Target, a DUF721 domain-containing protein from a Planctomycetota bacterium: MAEHRKRSPHDADSIGDILDSWLAKVERETMGPTQRVAAAWQGVIRENERFKKTRVAAFRSGVAVIEVASPPLCAELAQFQRTRLLERLKEFMEGDPVVRDLRFRLGAF

Starting antibody Fv, numbered sequentially along each chain: VH: EVQLVESGGGLVQPGGSLRLSCAASGFTIDNYVMSWVRQAPGKGPEWVANIDDLFDSIHYVDSVKGRFTISRDNAKNSLYLQMNSLRAEDTAVYYCARINAKRRTLEYWGQGTLVTVSS VL: DIQMTQSPSSLSASVGDRVTVTCRASEFISNNLNWYQQKPGKAPKVLIYAASNLQSGVPSRFSGSGSGTDFTLTISSLQPEDFATYYCQQNDPYSLTFGQGTKLEIK

All structures and effects described here come from a structural model, so they are plausible predictions that no measurement has confirmed.

## VH R103H

The first variant, VH R103H, is expected to reduce affinity sharply. In the starting design, this CDR-H3 arginine forms a salt bridge with target E94. Histidine is shorter and mostly uncharged at neutral pH, and with it the model cannot place the antibody reliably. The charge pair probably helps anchor the loop, though there are no dependable new contacts to compare. The starting design remains the current lead.

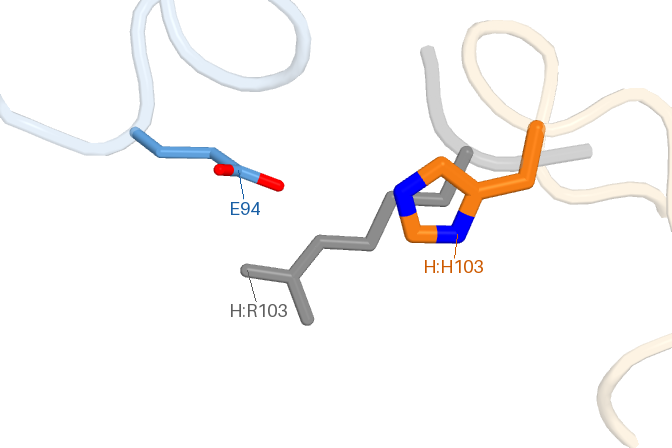
VH R103H beside target E94, with the old side chain in gray, the new one in orange and target residues in blue. Only one of the repeated predictions is pictured each time, with dashes for its possible hydrogen bonds; the discussion ignores those that don't recur across predictions.

## VH N31F

In CDR-H1, VH N31F is expected to enhance affinity. The asparagine rests against target R84 and E87, while phenylalanine covers both, extends to T83 and adds a hydrogen bond from its backbone to target R88. VH D30 trades its backbone hydrogen bond to target R84 for packing, and VH F55 picks up target V44.

Charged residues have nonpolar stretches in their side chains, and a hydrophobic neighbor probably makes better use of these than asparagine does. This variant becomes the current lead.

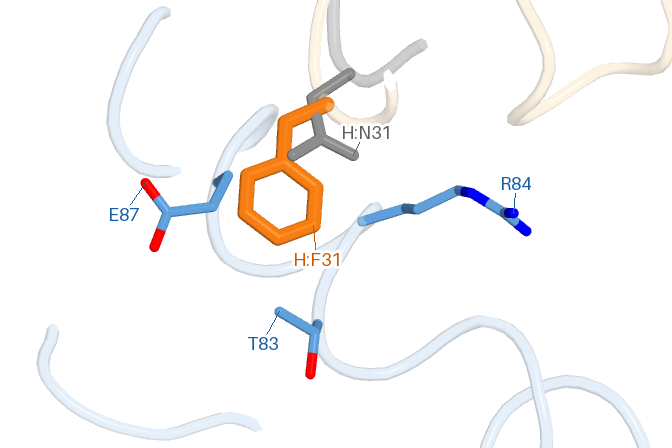
VH N31F with target T83, R84 and E87.

## VH D56E

VH D56E, in CDR-H2, is expected to reduce affinity substantially. Aspartate and glutamate both only graze target R50, so the extra methylene earns no new interaction. Elsewhere, VH D30 loses its packing against target R84, and VH L54 loses target Q81. The longer side chain may disturb the neighboring loops, but the contacts do not really explain so large an effect.

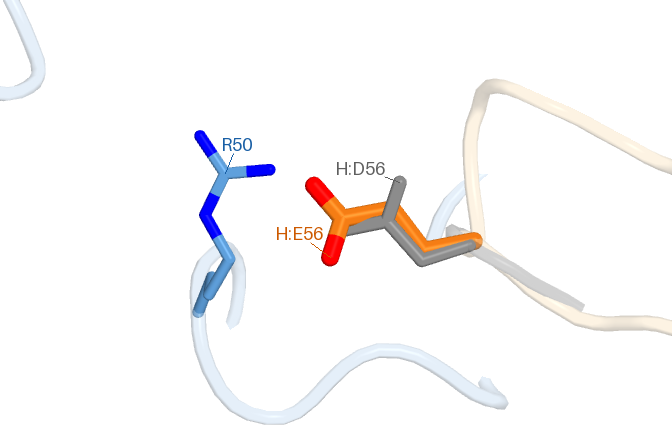
VH D56E near target R50, with the old binder overlaid on the new pose.

## VH A101H

With VH A101H in CDR-H3, a large reduction in affinity is expected. The alanine lies against target F92 and hydrogen-bonds through its backbone to target E91. Histidine keeps that bond but contacts target R88 in place of F92, and the antibody repositions.

Packing is also lost between VH D30 and target R84, VH Y32 and target E91, and VH F55 and target V44. Losses across several loops suggest that the ring is too bulky for this spot.

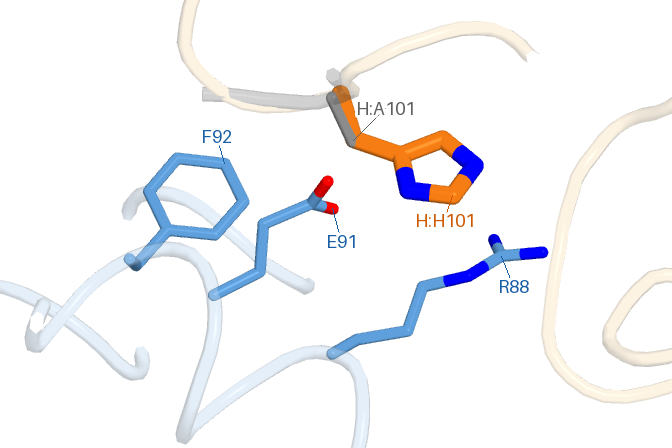
VH A101H among target R88, E91 and F92.

## VH D53S

Back in CDR-H2, VH D53S is expected to enhance affinity. The aspartate makes only marginal contact with target R84, despite their opposite charges, whereas serine sits against it. The binding orientation adjusts, bringing VH A101 onto target R88 and taking VH F55 off target V44.

A carboxylate is costly to strip of water unless it finds a good partner, so a small neutral residue may allow a closer fit. The current lead now carries VH N31F and D53S.

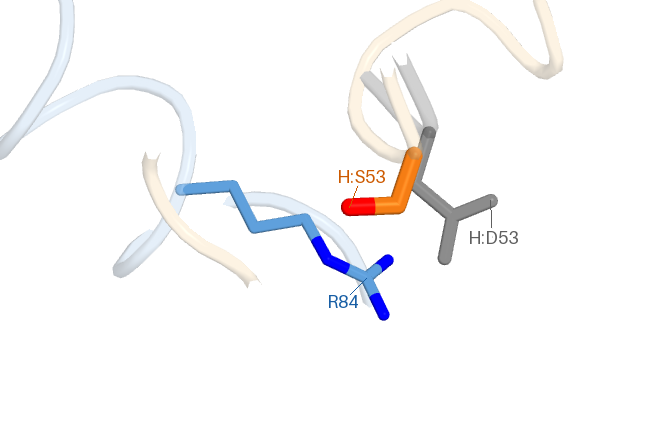
VH D53S next to target R84.

## VH A101R

Arginine at position 101, VH A101R, is expected to reduce affinity. It retains alanine's packing against target R88 and F92 and the backbone bond to E91, and adds a salt bridge with target E47. However, it also puts a positive charge close to target R88, and VH F31 loses its backbone bond to that residue.

Crowding and repulsion plausibly outweigh the new bridge. Since histidine also fares poorly, the position seems to favor a small side chain, and alanine stays.

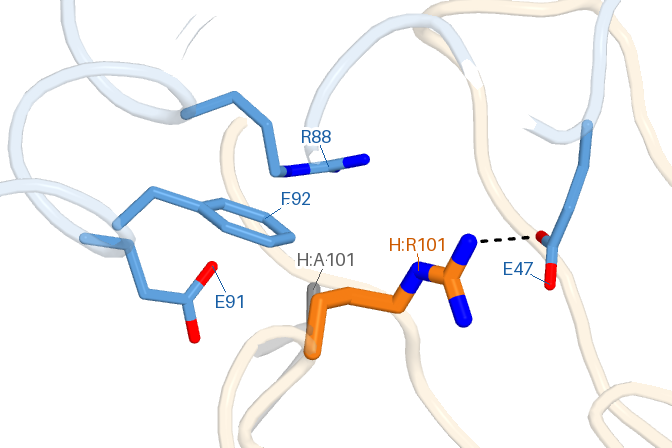
VH A101R with target E47, R88, E91 and F92.

## VH N100H

The CDR-H3 substitution VH N100H is expected to leave affinity about the same. Asparagine only brushes target E91, while histidine lies against both E91 and E94, and VH F55 regains target V44. In exchange, VH K102 loses its packing with target E94, and VH R104 loses a salt bridge with target E47. The gains and losses appear to cancel, and the substitution is not carried forward.

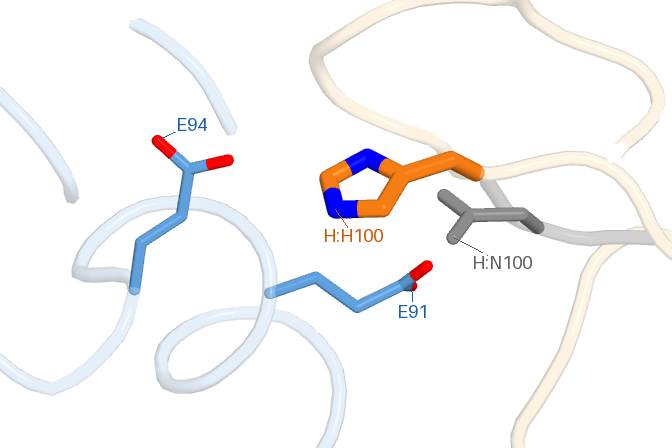
VH N100H alongside target E91 and E94.

## VH R104H

Little change in affinity is expected from VH R104H. This CDR-H3 arginine pairs with target E47 in the current lead, whereas histidine just skims target R46, with the antibody seated somewhat differently. The bridge to E47 therefore looks dispensable, perhaps because it is exposed to water. The same substitution has a very different predicted cost at VH 103, so salt bridges need to be judged individually.

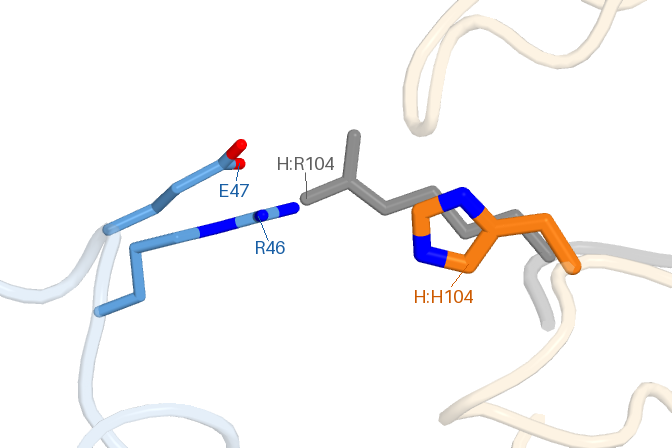
VH R104H near target R46 and E47.

## VH L54F

Enlarging a CDR-H2 residue with VH L54F is expected to reduce affinity. Leucine nestles against target R84, L85 and R88 on one helix. Phenylalanine keeps L85 but exchanges the two arginines for target F51 and Q81, and the antibody moves on the target. The rigid ring probably fits less well between the arginines than an aliphatic side chain does, so leucine is retained.

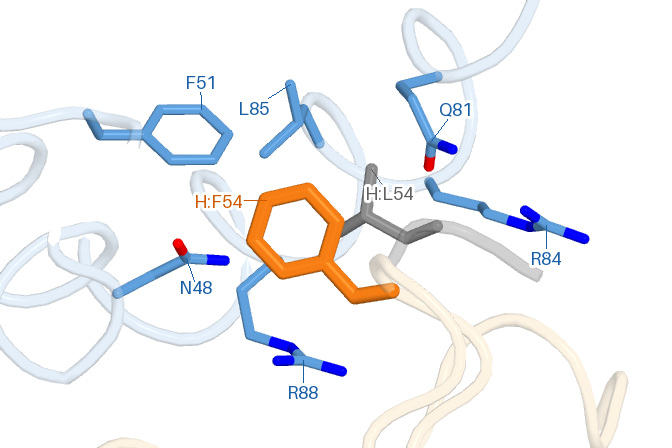
VH L54F with target N48, F51, Q81, R84, L85 and R88.

## VH D30H

For VH D30H in CDR-H1, the expectation is reduced affinity. Aspartate both packs against target R84 and forms a salt bridge with it, and histidine preserves only the packing. The complex rearranges and VH S53 gains a backbone hydrogen bond to target R84, apparently too little to compensate. The negative charge may be especially useful here because VH R72, in the framework, places a positive one near the same target arginine.

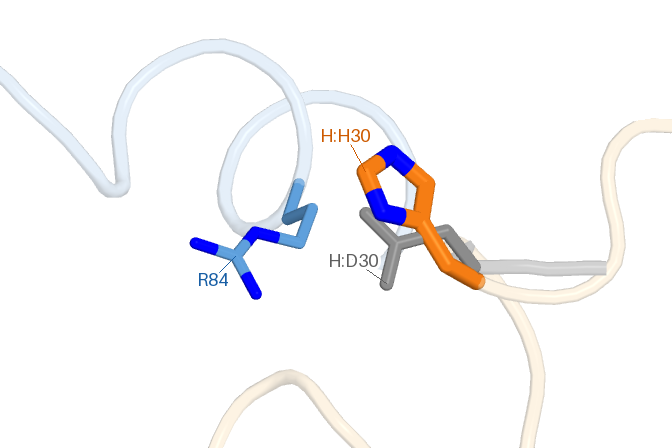
VH D30H beside target R84, with the old binder superimposed on the new pose.

## VH S53G

Removing the side chain with VH S53G is expected to have little effect on affinity. Serine's packing against target R84 gives way to a hydrogen bond from the glycine backbone. VH F55 leaves target N48, contacts L77 and Q81, and makes a backbone hydrogen bond to Q81.

As glycine does about as well as serine, the earlier gain probably comes from removing the aspartate, with little owed to the hydroxyl. The current lead keeps serine.

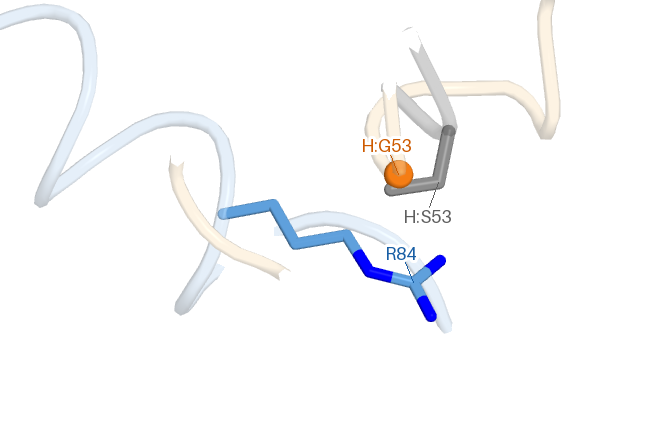
VH S53G next to target R84.

## VH F31Y

Affinity is expected to hold steady with VH F31Y. Tyrosine covers target T83, R84 and E87 just as phenylalanine does, although the backbone hydrogen bond to target R88 disappears. The added hydroxyl seems to be tolerated without contributing, and that backbone bond does not look essential. Phenylalanine stays in place.

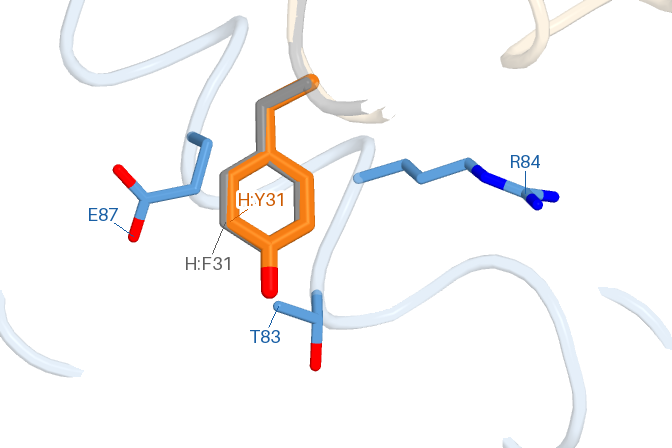
VH F31Y with target T83, R84 and E87, the old binder overlaid on the new pose.

## VH F31L

An aliphatic residue at the same site, VH F31L, is expected to leave affinity essentially unchanged. Leucine also contacts target T83, R84 and E87. The backbone bond to target R88 is again absent, and VH D30 loses its packing against target R84.

Phenylalanine, tyrosine and leucine all reach T83, which asparagine does not. This points to hydrophobic coverage as the useful feature, with no need for an aromatic ring. The current lead is unchanged.

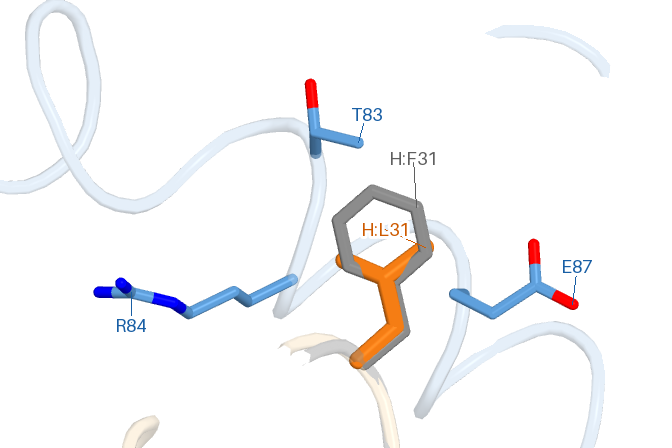
VH F31L with target T83, R84 and E87, the old binder superimposed on the new pose.

## VL P93F

In CDR-L3, VL P93F is expected to be roughly neutral for affinity. Proline touches target E47, but phenylalanine finds no consistent partner. The antibody settles differently, and VH A101 loses contact with target R88. The proline contact appears to be peripheral, and this variant is not carried forward.

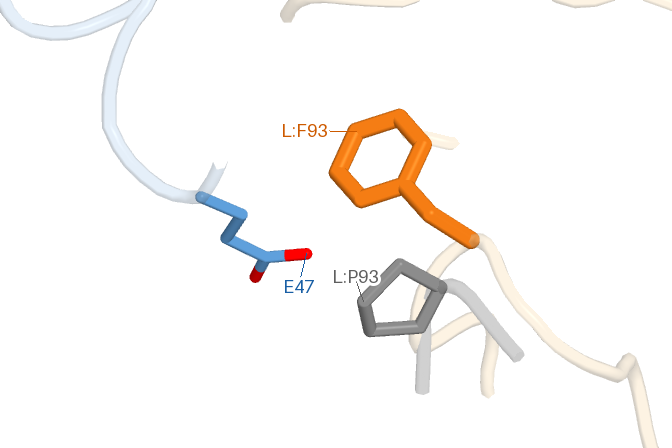
VL P93F near target E47, with the old binder overlaid on the new pose.

## VH L54V

No appreciable change in affinity is expected for VH L54V. Valine maintains leucine's contacts with target R84, L85 and R88, while VH F55 gains target V44 and L85. Together with the phenylalanine variant, this suggests that the site accepts a smaller aliphatic residue more readily than a larger aromatic one. The current lead keeps leucine.

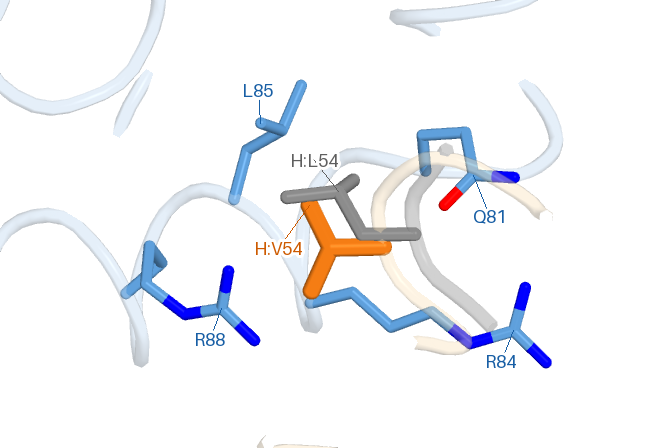
VH L54V among target Q81, R84, L85 and R88, with the old binder superimposed on the new pose.

## Overall design and target preferences

The best design combines VH N31F and D53S. It has a confidently modeled interface and is expected to enhance affinity greatly over the starting antibody.

Its sequence is: VH: EVQLVESGGGLVQPGGSLRLSCAASGFTIDFYVMSWVRQAPGKGPEWVANIDSLFDSIHYVDSVKGRFTISRDNAKNSLYLQMNSLRAEDTAVYYCARINAKRRTLEYWGQGTLVTVSS VL: DIQMTQSPSSLSASVGDRVTVTCRASEFISNNLNWYQQKPGKAPKVLIYAASNLQSGVPSRFSGSGSGTDFTLTISSLQPEDFATYYCQQNDPYSLTFGQGTKLEIK

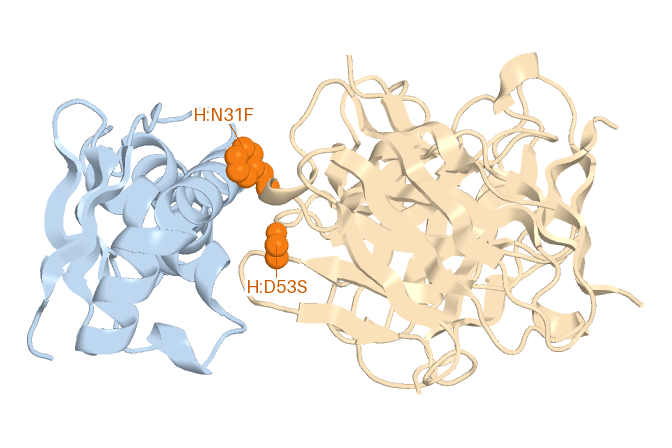
The whole final complex, with the target in pale blue, the binder in pale orange and the side chains that differ from the start as orange spheres.

The predictions favor an interface carried mainly by VH, along the target helix that includes T83 to F92 and the loop at E94. Although this surface is highly charged, it rewards hydrophobic coverage: phenylalanine, tyrosine or leucine at VH 31 over target T83, R84 and E87, and leucine or valine at VH 54 against target R84, L85 and R88. Small neutral residues suit two other sites, with serine or glycine at VH 53 and alanine at VH 101.

The charge pairs with the best support are VH D30 with target R84 and VH R103 with target E94. VH D52 with target R88 and VH K102 with target E94 also form salt bridges, and VH Y32 and F55 add packing, but no variant tests those positions. Contacts from VH R104 and VL P93 to target E47 appear optional.

The predictions argue against histidine at VH 30 or 103, bulky residues at VH 101, phenylalanine at VH 54, aspartate at VH 53 and glutamate at VH 56. On this target, they favor side chains that fit the available space and preserve the charge pairs at R84 and E94.